Scientist: Which surface of the target, Cystatin-B, does this helical minibinder cover?
The target is: MSMMCGGISAPLDADEDIQKMCDNVKPHAEEKAGKKYDVFTAKTYTTQIVSGTNYFIKIHVGGDDHVHLRVYKKLPCHGGGLELSGMQHSKSLQDPIAYF
The starting binder is: GRERERERERERRMFLFFLVVLREMVREIAELLRRGNRRLARSLKESLRNFHRAFKARLSFFPEEVDREYRRLMRLIQ

Colleague: Mainly the target's N-terminal stretch, the strand carrying Y45, T47 and I49, and the loops around S51 and L75. The structures and binding changes are all computed for each variant, not measured. Each round is compared with the reference, the best design so far.

Scientist: What happens with binder mutations F to L at position 55 and R to F at position 58?

Colleague: The pair is predicted to bind far worse. Both original side chains rest against target M4. The variant cannot be placed reliably, so its contacts cannot explain the loss.

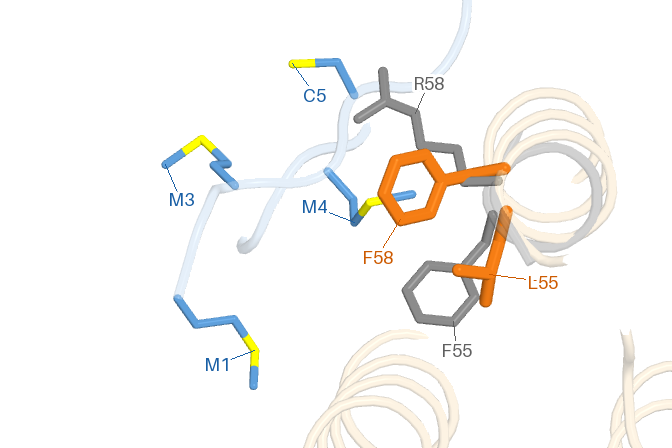
Binder mutations F55L and R58F near target M1, M3, M4 and C5, with old side chains gray, new ones orange and target residues blue. Throughout, dashed lines are the polar contacts of just the one model drawn; some don't hold up in repeat predictions, and the text doesn't count them.

Scientist: And R to W at position 42, with F to Y at position 55?

Colleague: That scores above the reference, and both mutations carry forward. W42 reaches target L12, whereas R42 has no lasting contact, and Y55 keeps an aromatic ring against target M4. Binder M14 and R39 lose their contacts with target M1 and L12, respectively. Either mutation could account for the gain.

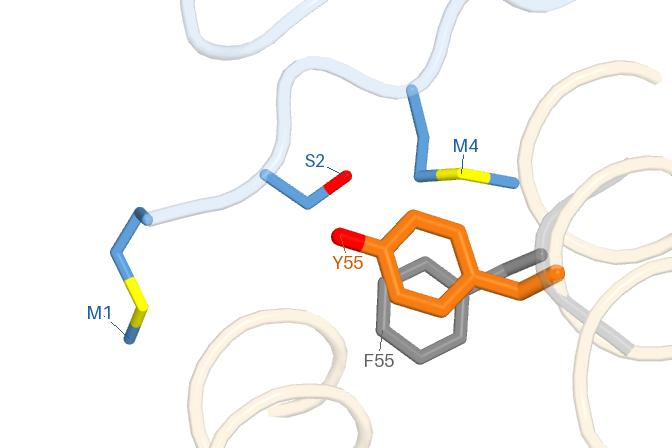
Binder F55Y beside target M1, S2 and M4.

Scientist: What about E to K at position 46 and L to F at position 48?

Colleague: They are expected to reduce affinity sharply. In the reference, E46 lies against target S9 and hydrogen-bonds to the A10 backbone, while L48 touches target I49. Charge reversal or extra bulk could be responsible, but no dependable bound arrangement emerges.

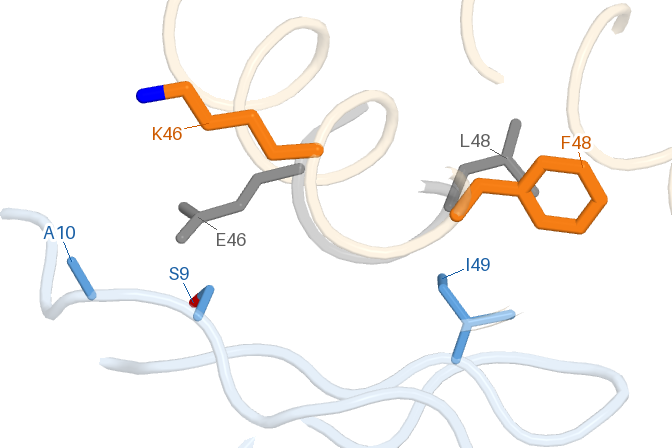
Binder E46K and L48F with target S9, A10 and I49.

Scientist: How does L to I at position 44 fare?

Colleague: It is predicted to bind worse. Leucine sits against target T47, whereas isoleucine only grazes target T47, I49 and Y55, and binder F51 loses target V50. Branching nearer the backbone probably fits this spot less well.

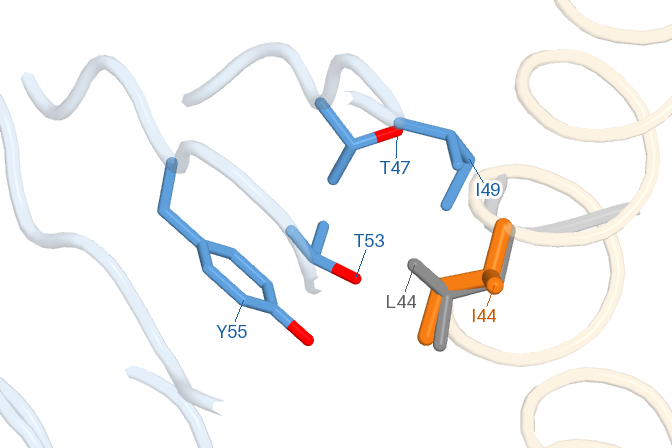
Binder L44I facing target T47, I49, T53 and Y55.

Scientist: And L to F at position 44?

Colleague: This scores far below the reference. Leucine's contact with target T47 gives way to an uncertain placement of the whole binder. Since both replacements are hydrophobic, shape seems to matter here.

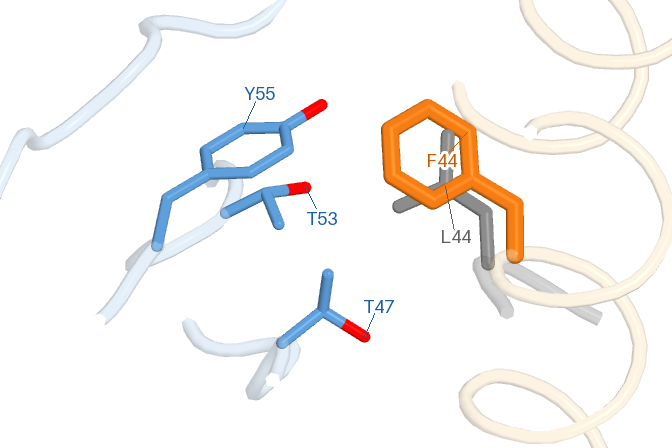
Binder L44F near target T47, T53 and Y55.

Scientist: Suppose E to A at position 28 accompanies L to I at position 44?

Colleague: Together they are predicted to diminish binding greatly. Alanine cannot form E28's salt bridge to target K73, and the leucine on target T47 is replaced again. The modelled complex is unreliable, but the drop exceeds that of isoleucine alone, suggesting that E28 contributes.

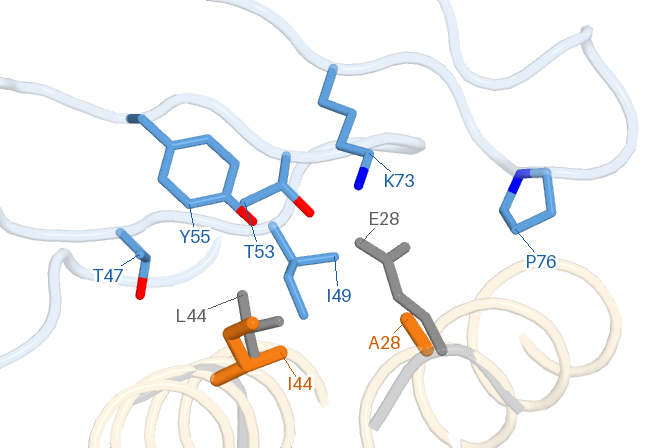
Binder L44I and E28A, overlaid on the reference pose, with target T47, I49, K73 and P76.

Scientist: What of E to Q at position 28, with L to I at position 40?

Colleague: The variant is predicted to bind much worse. Glutamine lacks the charge that pairs E28 with target K73, and isoleucine reshapes a side chain lying against target Y45 and Y55. The new contacts are uncertain, and the two effects cannot be separated.

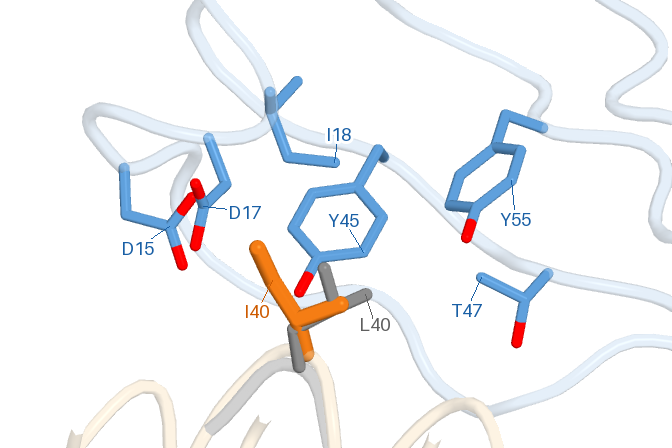
Binder L40I, overlaid on the reference pose, near target I18, Y45 and Y55.

Scientist: What does E to M at position 24 do?

Colleague: It is expected to reduce affinity greatly. E24 touches target L75, P76 and C77 and hydrogen-bonds to the C77 backbone. Methionine still touches L75 and C77 but loses P76 and the bond, which may explain the drop. Binder M25 also loses target L75, while F17 gains target M3.

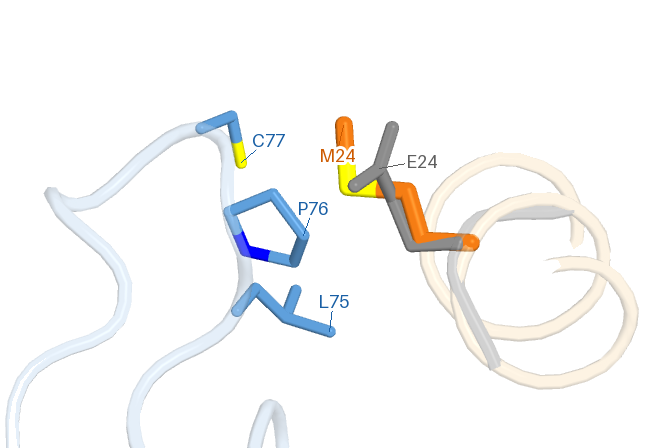
Binder E24M beside target L75, P76 and C77.

Scientist: And M to Q at position 25?

Colleague: This is predicted to boost binding, and it becomes the reference. Glutamine keeps methionine's contacts with target I49 and L75 and adds hydrogen bonds to target T53 and the S51 backbone. Its amide apparently satisfies polar groups beside the hydrophobic patch. The gain comes even though binder E24 loses its contact with target P76 and its bond to C77, so those losses alone hardly explain the previous round.

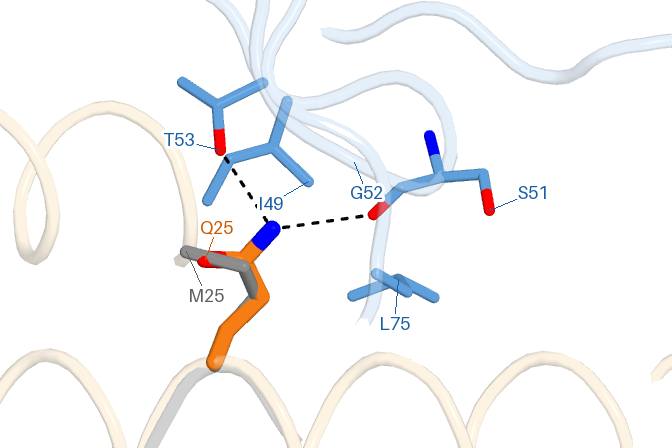
Binder M25Q among target I49, S51, T53 and L75.

Scientist: What about W back to R at position 42, with L to E at position 73?

Colleague: That scores about level with the reference, which stays. Neither position holds a lasting target contact before or after. This hints that binder Y55 matters more than W42 in their shared gain, though the background now differs.

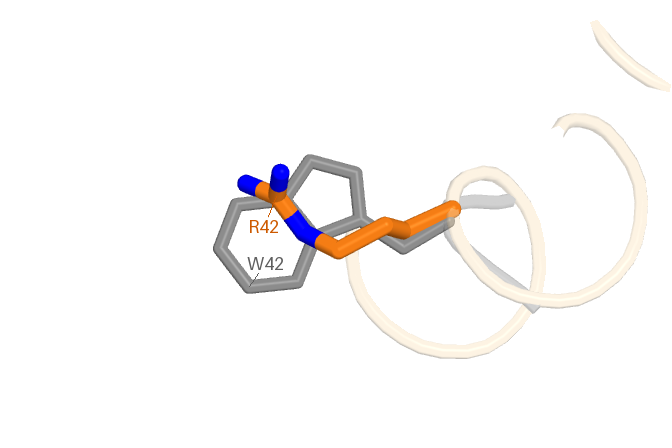
Binder W42R, with no target residue close enough to draw.

Scientist: How about Q to K at position 25 and F to L at position 51?

Colleague: The pair scores far below the reference. Lysine replaces the amide bonded to target S51 and T53, and leucine removes a ring touching target M4, I49 and V50. Either could matter, and the binder has no trustworthy placement.

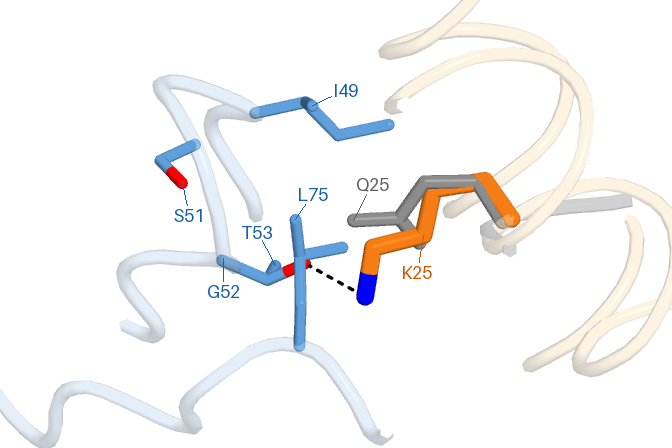
Binder Q25K near target I49, S51, T53 and L75.

Scientist: And Q to F at position 25, with R to S at position 58?

Colleague: These are predicted to diminish binding severely. Phenylalanine cannot make glutamine's hydrogen bonds, and serine is probably too short to reach target M4 as arginine does. Without a reliable complex, both explanations are tentative.

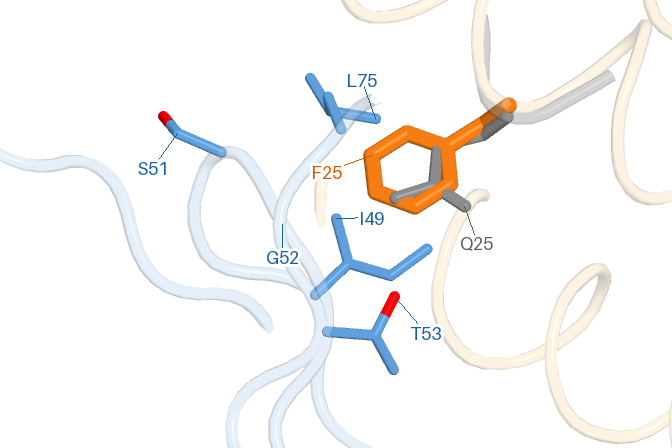
Binder Q25F with target I49, S51, T53 and L75.

Scientist: What follows from L to K at position 16?

Colleague: Predicted binding is essentially unchanged, so the reference stays. Neither side chain steadily engages the target, although binder W42 regains target L12.

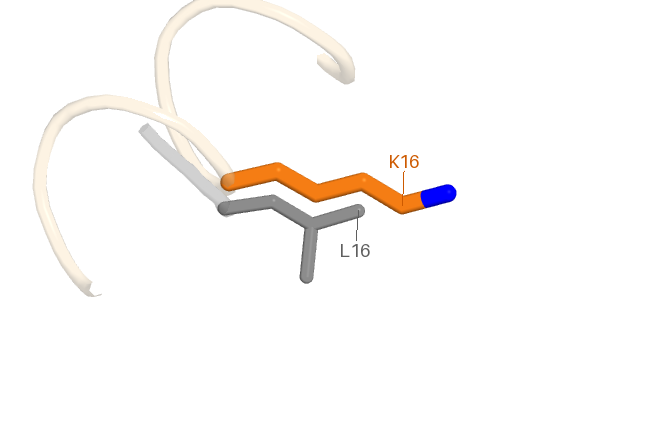
Binder L16K, with no target residue near enough to show.

Scientist: And N to Y at position 37?

Colleague: It is predicted to bind far worse. From a binder loop, N37 hydrogen-bonds to target D15 and D17. A bulky ring probably cannot reproduce that geometry, and the variant's position on the target is unresolved.

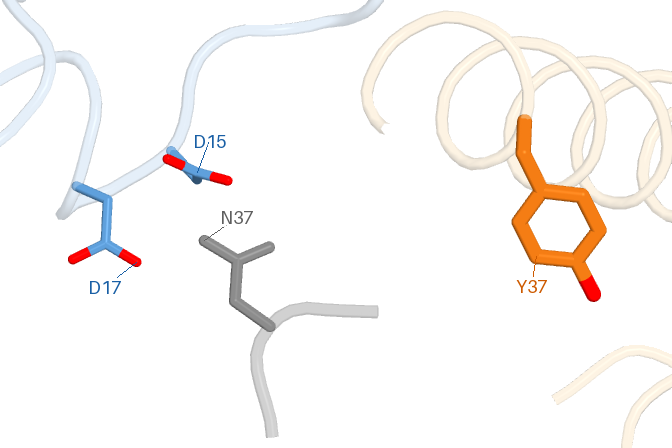
Binder N37Y, overlaid on the reference pose, beside target D15 and D17.

Scientist: How does E to R at position 46 compare?

Colleague: It scores below the reference. Arginine only brushes target S9 and loses glutamate's bond to the A10 backbone, while binder R58 loses target M4. That backbone may need a hydrogen-bond acceptor, which arginine's side chain lacks.

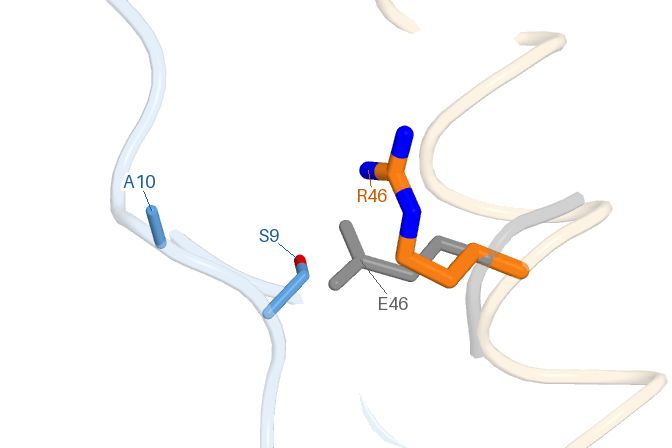
Binder E46R next to target S9 and A10.

Scientist: What about S to G at position 43 and E to P at position 46?

Colleague: Expected affinity is greatly reduced. S43 hydrogen-bonds to target S9 and T47, whereas glycine merely skims target L12 and T47. Proline loses E46's contacts, and binder S47 and F51 lose target Q48 and V50. Both new residues may also destabilize the helix. New contacts from binder Q25 and E28 apparently do not compensate.

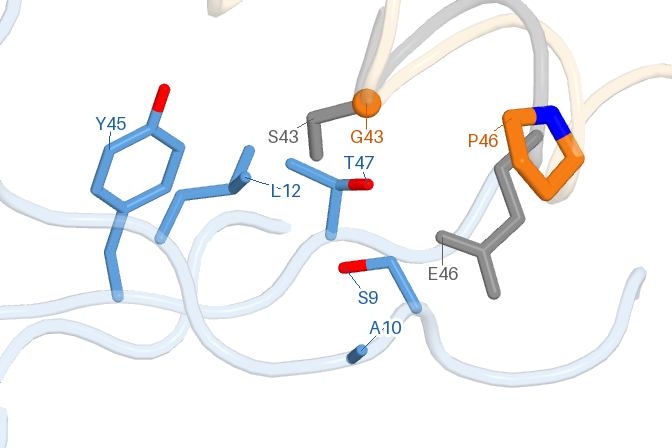
Binder S43G and E46P near target S9, A10, L12 and T47.

Scientist: And L to K at position 16, with H to Y at position 52?

Colleague: This is predicted to bind worse. Neither position steadily touches the target before or after. Binder R58 loses target M4, while F17 and V21 gain target H78 and L75. Since K16 alone changes little, Y52 or the combination is implicated, but the contacts give no clear reason.

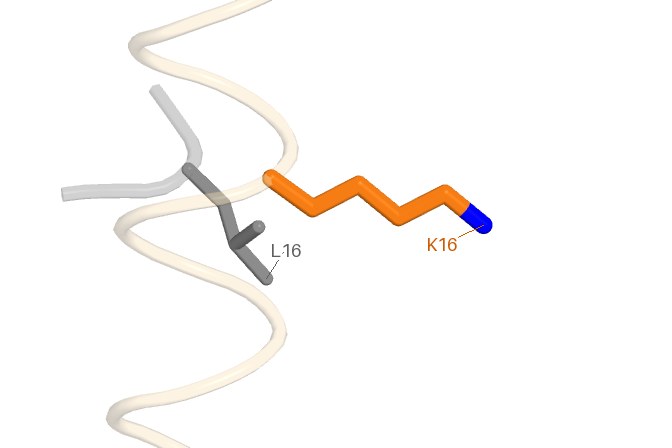
Binder L16K, with no target residue within drawing range.

Scientist: Which design is best overall?

Colleague: The one with M to Q at position 25, R to W at position 42 and F to Y at position 55. It is predicted to bind far better than the start, with a confidently modelled interface.
Its sequence is: GRERERERERERRMFLFFLVVLREQVREIAELLRRGNRRLAWSLKESLRNFHRAYKARLSFFPEEVDREYRRLMRLIQ

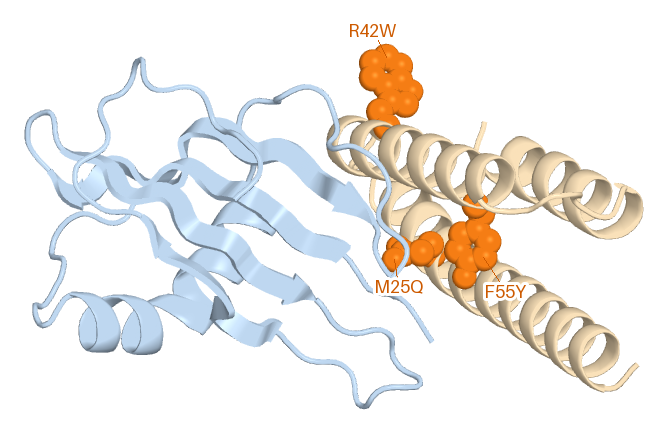
The whole final complex, with the target pale blue, the binder pale orange and side chains that differ from the start as orange spheres.

Scientist: So what does this target want from a binder?

Colleague: The predictions favor closely fitted hydrophobic side chains bordered by hydrogen bonds. Single mutations support binder Q25 by target S51 and T53, L44 on target T47, N37 by target D15 and D17, E46 at the target's A10 backbone, and E24 against its L75 loop. Paired mutations suggest, less firmly, keeping E28 opposite target K73, along with binder L40, S43, L48 and F51, plus an aromatic residue at 55 and R58 against target M4. Binder positions 16, 42 and 73 appear more tolerant. The predictions disfavor isoleucine or phenylalanine at 44, positive charge at 46, glycine together with proline in the contacting helix, and trading polar partners for hydrophobic bulk.